# Redesigning an antibody against a cupin isomerase

The target, a cupin-superfamily mannose-6-phosphate isomerase from Thiohalomonas denitrificans: MRTYTIMPENGFHVLGKSDRSEAATMVLEAGETTGGADNRHSGSDQWLYVLQGSGEATVGDASVGLTPGMLLLIEAGETHQVSASPDGPLQTLNFYAPPAY

The starting antibody Fv: VH: EVQLQESGPSLVKPSQTLSLTCSVTGDSISSYSWSWIRKFPGNKLEYMGYIAVLGWTIYHPSLKSRISITRDTSKNQYYLQLNSVTTEDTATYYCARNRLRYWGQGTSVTVSS VL: DIVLTQSPATLSVTPGDSVSLSCRASQSISSSLHWYQQKSHESPRLLIKYASELASGIPSRFSGSGSGTDFTLSINSVETEDFGMYFCQQDYGSYRTFGGGTKLEIK

Predicted structure:
Amino acid sequence: MRTYTIMPENGFHVLGKSDRSEAATMVLEAGETTGGADNRHSGSDQWLYVLQGSGEATVGDASVGLTPGMLLLIEAGETHQVSASPDGPLQTLNFYAPPAY
Amino acid sequence: EVQLQESGPSLVKPSQTLSLTCSVTGDSISSYSWSWIRKFPGNKLEYMGYIAVLGWTIYHPSLKSRISITRDTSKNQYYLQLNSVTTEDTATYYCARNRLRYWGQGTSVTVSS
Amino acid sequence: DIVLTQSPATLSVTPGDSVSLSCRASQSISSSLHWYQQKSHESPRLLIKYASELASGIPSRFSGSGSGTDFTLSINSVETEDFGMYFCQQDYGSYRTFGGGTKLEIK
Repeated sequence: MRTYTIMPENGFHVLGKSDRSEAATMVLEAGETTGGADNRHSGSDQWLYVLQGSGEATVGDASVGLTPGMLLLIEAGETHQVSASPDGPLQTLNFYAPPAY
Repeated sequence: EVQLQESGPSLVKPSQTLSLTCSVTGDSISSYSWSWIRKFPGNKLEYMGYIAVLGWTIYHPSLKSRISITRDTSKNQYYLQLNSVTTEDTATYYCARNRLRYWGQGTSVTVSS
Repeated sequence: DIVLTQSPATLSVTPGDSVSLSCRASQSISSSLHWYQQKSHESPRLLIKYASELASGIPSRFSGSGSGTDFTLSINSVETEDFGMYFCQQDYGSYRTFGGGTKLEIK
């Protein structure tokens, strides 16, 4: 059994992983945009949970507004991009199945 | 299939406000983010800004003091307002869905006295 | 502010030639680079998204490559309908920008 305290810091930080899954935090500064190294994870699903802040996710050609408490599934191979609103940072907790990093 | 159509004046006098409407069919505008782009004489494109799904906006820094992008989800329309225009604002104006796969036909606007 | 520099400004070719168009970013933008074609009196048309993904309905003679700062659009065996302007566009930064364009014209 392993436990982790969620202390989001700017940027992408892996919290821990097993052979089957991986957990990470991602904090985007106001107006910052990211979508991973190549804007997709060809072998992993990504679950993105919004801890604080607001933003927008684009997956393929579709967009959704991000607000605290939302859980978004990005399936393996889907292109994606995540942006923080201009009003403040976006803090997310992410799970990859299997590990992506 | 989503379709976008720009509408508004083709001639605006200097110092006035340019107001354009983009009418969208085939999608709900509340489900996407929406952009305004313009093409100057000389074939240069400028990304003017967009309105996000949650309603916040991002504008080109050079326009930030005089641009406004708004929407009316009940009419499935979004709008460009550009204040204090000069002849340098003469361009073809396009509305587009964010990711720029779908564009309107463009509307030519001349700023002249 | 992310500047996209396209080269050459003009490329004159004969139909059947194969060509490559360059787009260079002032900083790394990962793969957040998209290519558009615009013919006279038409709206821009998306060709390539995310540097290398061919957009729906675009002929396979178009292809894209690159990541980071250097990107290329290739047209294998140019056809007469391919003449026009080509633009790159990035959406990595806080706001989106276009390159200055490359005009593909008949020799």

The site combined the target strands carrying Glu56, Thr58, Ser63 and Gln81 with loops bearing Asn39, Arg40, Asp61 and Pro86. The antibody's CDR-H2 lay across the strands, while its light chain reached the polar loops.

Numbering is sequential along each chain. All structures and outcomes were computed by a prediction model, and none was confirmed by experiment. Each design was compared with the best so far, called the reference.

## 1. Heavy-chain Arg101Tyr + light-chain Gly93Lys

Predicted binding was essentially unchanged. The original CDR-H3 arginine and CDR-L3 glycine only grazed target Asp61 and Thr33, respectively, and neither replacement found a steady partner. The start remained the reference.

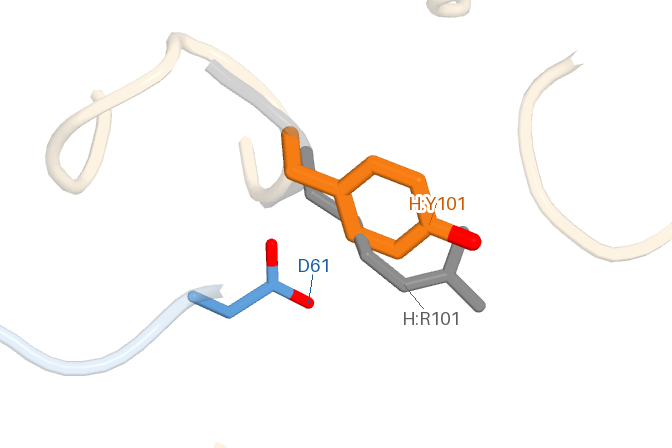
Heavy-chain Arg101Tyr beside target Asp61, with the old side chain gray, the new one orange and the target blue. Only one of the repeated predictions is pictured each time, with dashes for its possible hydrogen bonds; the text counts only contacts that most of the models share.

## 2. Heavy-chain Ser31Val + Leu54Arg + light-chain Gly93Ser

This design underperformed badly in silico and could not be placed reliably on the target. CDR-H2 Leu54 had rested against target Gly65 and Thr67, whereas the other two positions were peripheral. A charged arginine may have suited that packing site poorly.

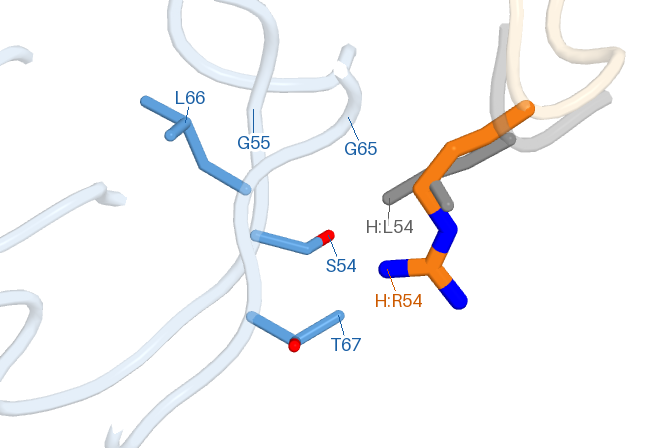
Heavy-chain Leu54Arg near target Gly65, Leu66 and Thr67.

## 3. Heavy-chain Val53Leu + Arg101Lys + light-chain Asp91Ser

Predicted binding was far weaker, with no dependable pose. CDR-H2 Val53 had made a backbone hydrogen bond to target Glu56 and fitted against Ser63, Val64 and Gly65, where leucine might be too long. In CDR-L3, shortening Asp91 could also have disrupted hydrogen bonding to target Gln81.

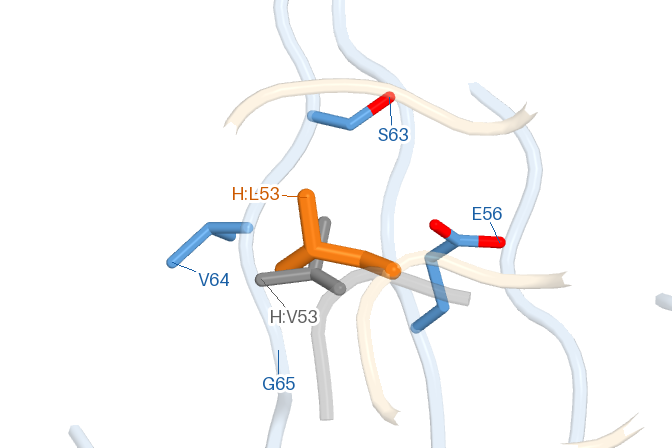
Heavy-chain Val53Leu with target Glu56, Ser63, Val64 and Gly65.

## 4. Heavy-chain Ala52Arg + Trp56Ser + light-chain Ser94Thr

The result was a much poorer predicted binder whose placement was uncertain. CDR-H2 Trp56 had covered target Gly55, Glu56, Ser85 and Pro86, a surface too broad for serine. Replacing the small Ala52, at the edge of target Glu56, with arginine may have added crowding despite the complementary charge.

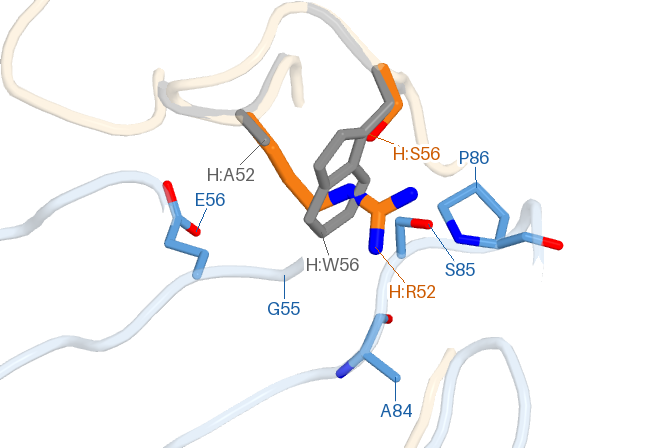
Heavy-chain Trp56Ser + Ala52Arg, laid onto the reference pose, near target Gly55, Glu56, Ser85 and Pro86.

## 5. Heavy-chain Ala52Lys + light-chain Tyr92Lys

The predicted effect was strongly negative, and no convincing complex emerged. Ala52 had only brushed target Glu56, as CDR-L3 Tyr92 had Thr33 and Gln81. Such faint contacts did not explain the loss.

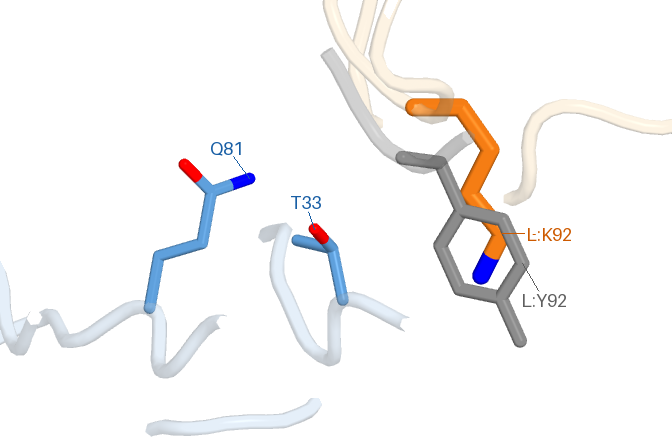
Light-chain Tyr92Lys near target Thr33 and Gln81.

## 6. Heavy-chain Ala52Ser + Arg101Tyr

By the score, this design was about level with the reference, which stayed. Ser52 skimmed target Glu56 as alanine had, suggesting that a small residue was tolerated there. Tyr101 now lay against target Asp61, without a net benefit.

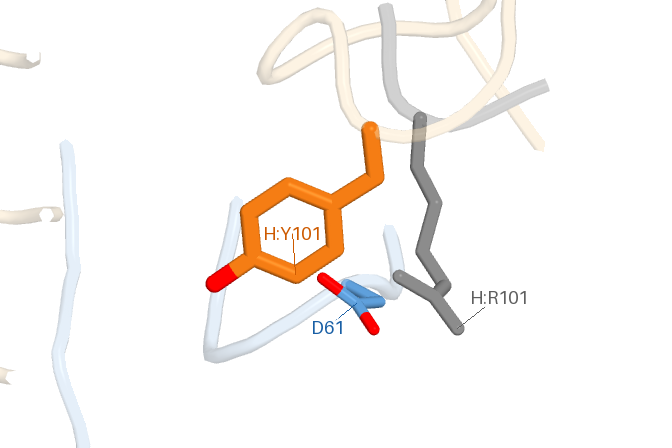
Heavy-chain Arg101Tyr next to target Asp61.

## 7. Heavy-chain Ile58Thr + Arg97Lys + light-chain Tyr50Glu

This combination was far inferior by the score and lacked a reliable pose. CDR-L2 Tyr50 had leaned on target Asn39 and Thr79, and CDR-H2 Ile58 on Pro86, while CDR-H3 Arg97 scarcely reached Asp61. Smaller, more polar residues at the first two positions probably sacrificed packing.

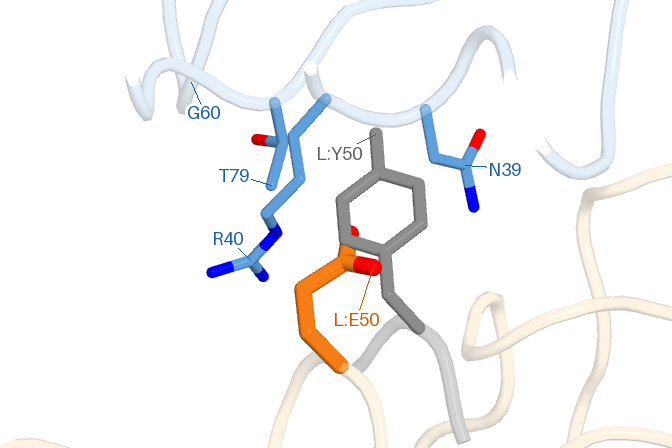
Light-chain Tyr50Glu among target Asn39, Arg40, Gly60 and Thr79.

## 8. Heavy-chain Tyr32Asn + Ala52His + light-chain Ser32Thr

Predicted binding became much weaker, leaving the complex unresolved. CDR-H1 Tyr32 had contacted target Ala62, and CDR-L1 Ser32 had hydrogen-bonded to Asn39. Losing the tyrosine ring, disturbing that bond or enlarging heavy-chain position 52 could each have contributed.

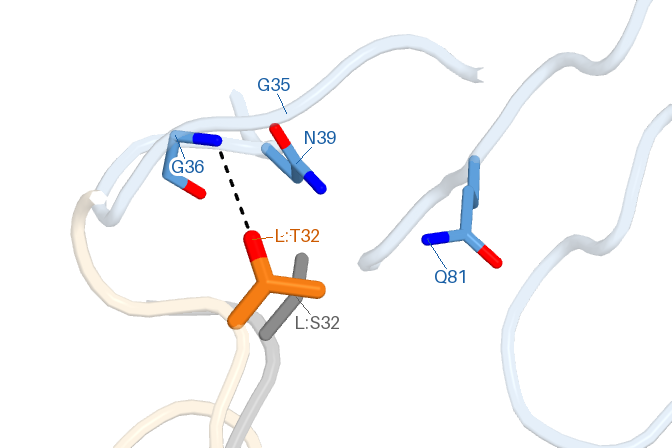
Light-chain Ser32Thr near target Gly35, Gly36, Asn39 and Gln81.

## 9. Heavy-chain Thr57Ser + Arg101Tyr

This pair outperformed the start in silico and became the reference. Tyr101 settled against target Asp61, while CDR-H2 Ser57, like threonine, hardly met Pro86.

Across the interface, light-chain Ser30 switched its hydrogen bond from the target Ala37 backbone to Asp38. Light-chain Ser31 gained a backbone hydrogen bond to that aspartate, and its neighbor Ser32 met target Gly36. Since Arg101Tyr had appeared in two neutral designs, the gain may have depended on Ser57 or on the pairing.

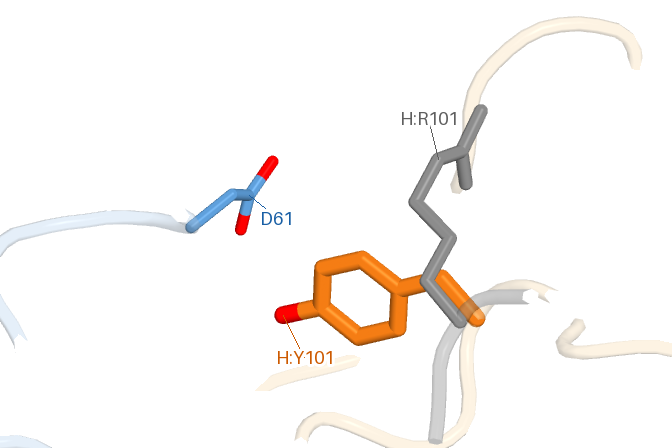
Heavy-chain Arg101Tyr alongside target Asp61.

## 10. Heavy-chain Leu54Trp + light-chain Ser31His

These changes gave a poorer predicted binder than the new reference. Trp54 extended the leucine's contact with target Gly65 to Leu66 and Thr67, and heavy-chain Tyr32 picked up target Asp61. In CDR-L1, His31 preserved the serine's interactions with target Asp38. The wider contact did not account for the decline.

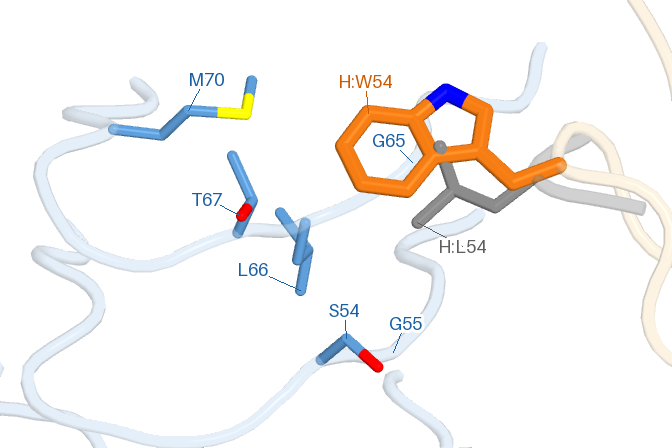
Heavy-chain Leu54Trp beside target Gly65, Leu66 and Thr67.

## 11. Heavy-chain Arg99Tyr + light-chain Ser94Asn

The predicted effect was negative. In CDR-H3, Tyr99 kept the arginine's packing against target Thr58 and hydrogen-bonded to Gln81, but lost Ala37. In CDR-L3, Asn94 gave up the serine's hydrogen bonds to target Thr33 and the Gly31 backbone. Light-chain contacts with target Gly35 and Gly36 also disappeared, suggesting a looser hold on that loop.

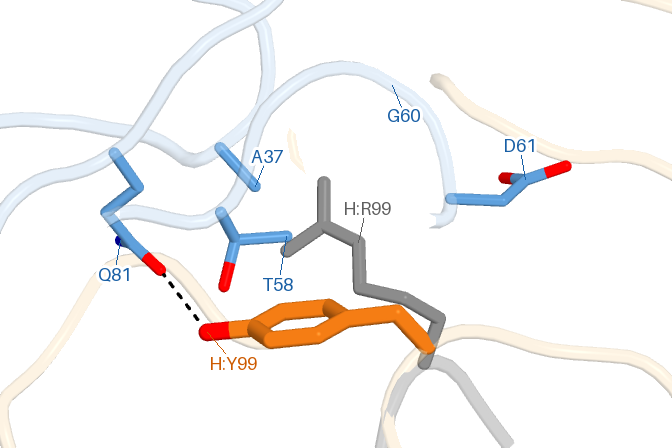
Heavy-chain Arg99Tyr with target Ala37, Thr58 and Gln81.

## 12. Heavy-chain Ser33Lys + Ala52Pro + light-chain Asp91His

The design underperformed severely in silico, yielding no trustworthy pose. Asp91 had packed against target Ala37 and made a backbone hydrogen bond to Gln81, and histidine may not have fitted. Near target Glu56, a long lysine in CDR-H1 or a rigid proline in CDR-H2 could also have distorted the antibody's loops.

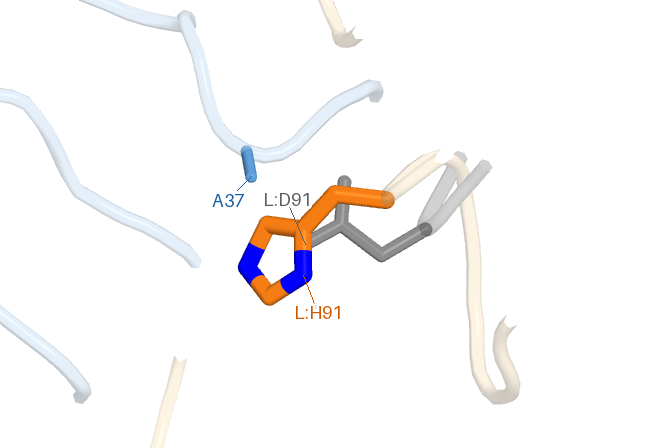
Light-chain Asp91His beside target Ala37.

## 13. Heavy-chain Ser33Ile + light-chain Tyr92Leu

Predicted binding was again far weaker, and the antibody's position was unclear. In the reference, Tyr92 lay on target Gly35 and Gly36. Glycines expose flat backbone, which plausibly suited a ring better than branched leucine. Isoleucine may also have crowded target Glu56 and Ser63, which Ser33 had just reached.

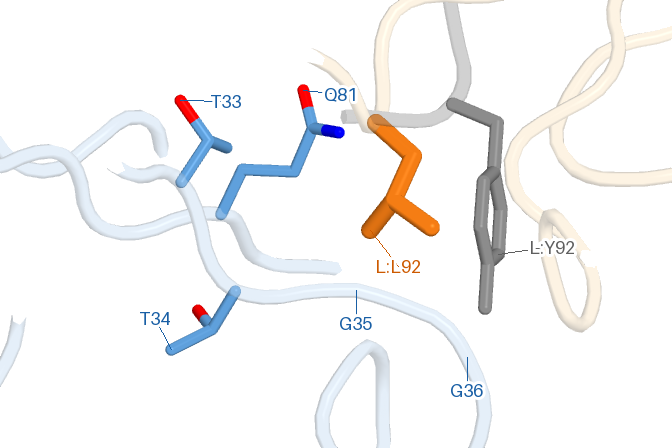
Light-chain Tyr92Leu near target Gly35, Gly36 and Gln81.

## 14. Heavy-chain Ser31Gly + Ser33Ala

This design was inferior by the score. Both CDR-H1 positions kept their marginal contacts, 31 with target Ser63 and 33 with Glu56 and Ser63. The contacts offered no explanation, though the serines may have helped shape the loop.

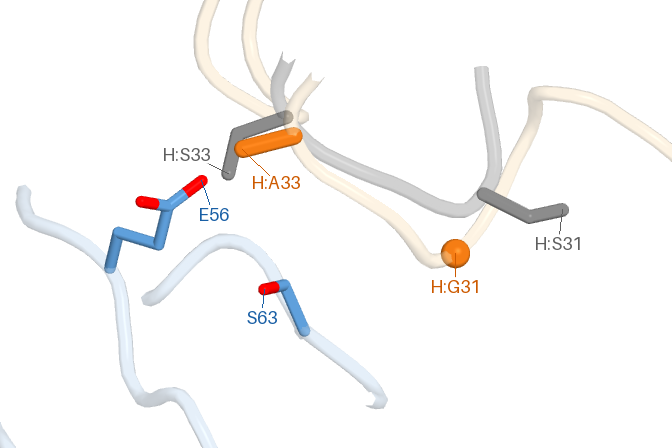
Heavy-chain Ser31Gly + Ser33Ala near target Glu56 and Ser63.

## 15. Heavy-chain Ile58Leu + light-chain Ser31Asp + Ser94Asn

Predicted binding was stronger, and all three changes were kept. Leu58 retained target Pro86 and also reached Gly31. Asp31 exchanged the serine's contacts with target Asp38 for a hydrogen bond to Asn39, whose amide suits a carboxylate. Asn94 rested on target Glu32 and hydrogen-bonded to the Thr33 backbone, replacing the serine's bonds.

Light-chain Tyr50 and Tyr92 gained packing against target Asn39 and Ala37, respectively, while light-chain Ser30 and Ser32 lost contacts with that loop. Ser94Asn had also featured in the poorer design 11, so its own contribution remained uncertain.

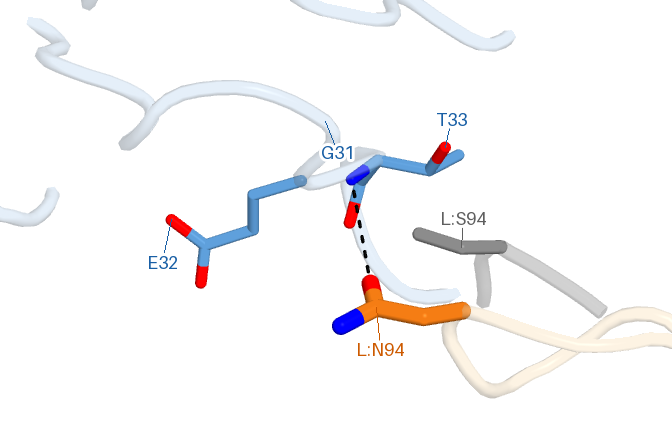
Light-chain Ser94Asn with target Gly31, Glu32 and Thr33.

## The final design

Design 15 was the best overall: VH: EVQLQESGPSLVKPSQTLSLTCSVTGDSISSYSWSWIRKFPGNKLEYMGYIAVLGWSLYHPSLKSRISITRDTSKNQYYLQLNSVTTEDTATYYCARNRLYYWGQGTSVTVSS VL: DIVLTQSPATLSVTPGDSVSLSCRASQSISDSLHWYQQKSHESPRLLIKYASELASGIPSRFSGSGSGTDFTLSINSVETEDFGMYFCQQDYGNYRTFGGGTKLEIK

It carried heavy-chain Thr57Ser + Ile58Leu + Arg101Tyr and light-chain Ser31Asp + Ser94Asn. It was a far better predicted binder than the start, although confidence in its modelled interface was moderate.

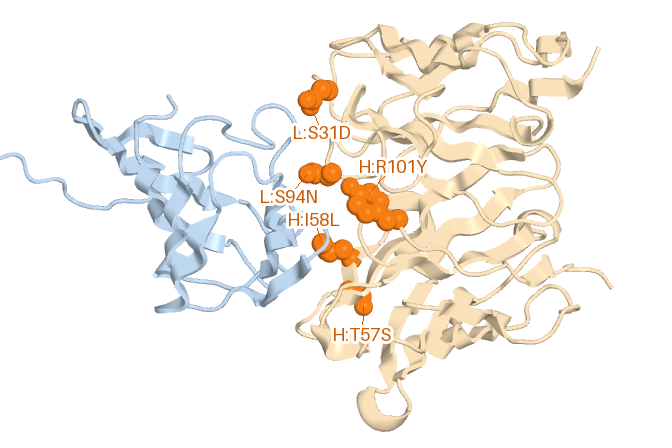
The final complex, with the target pale blue, the antibody pale orange and the changed side chains as orange spheres.

## What this target wants

On the heavy chain, the predictions favored a hydrophobic CDR-H2: Val53 and Leu54 along target Ser63 and Gly65, with Trp56 and Leu58 around Pro86. Polar residues complemented it in the final model, with heavy-chain Ser33 bonding to target Glu56, and heavy-chain Asn98 and Arg99 to the Thr58 region. Target Asp61 took a salt bridge from heavy-chain Arg97 and packing from Tyr101.

On the light chain, they favored aromatic Tyr50 and Tyr92 against the target loop from Gly36 to Arg40, and acidic Glu53 opposite Arg40. Light-chain Asp31, Asp91 and Asn94 supplied hydrogen bonds to target Asn39, Gln81 and Thr33, respectively.

The predictions disfavored designs that removed interface aromatics, enlarged heavy-chain Leu54, replaced heavy-chain Ser33 or light-chain Asp91, or put anything larger than serine at heavy-chain position 52. Because changes always came in combinations, these preferences for individual positions remain inferences.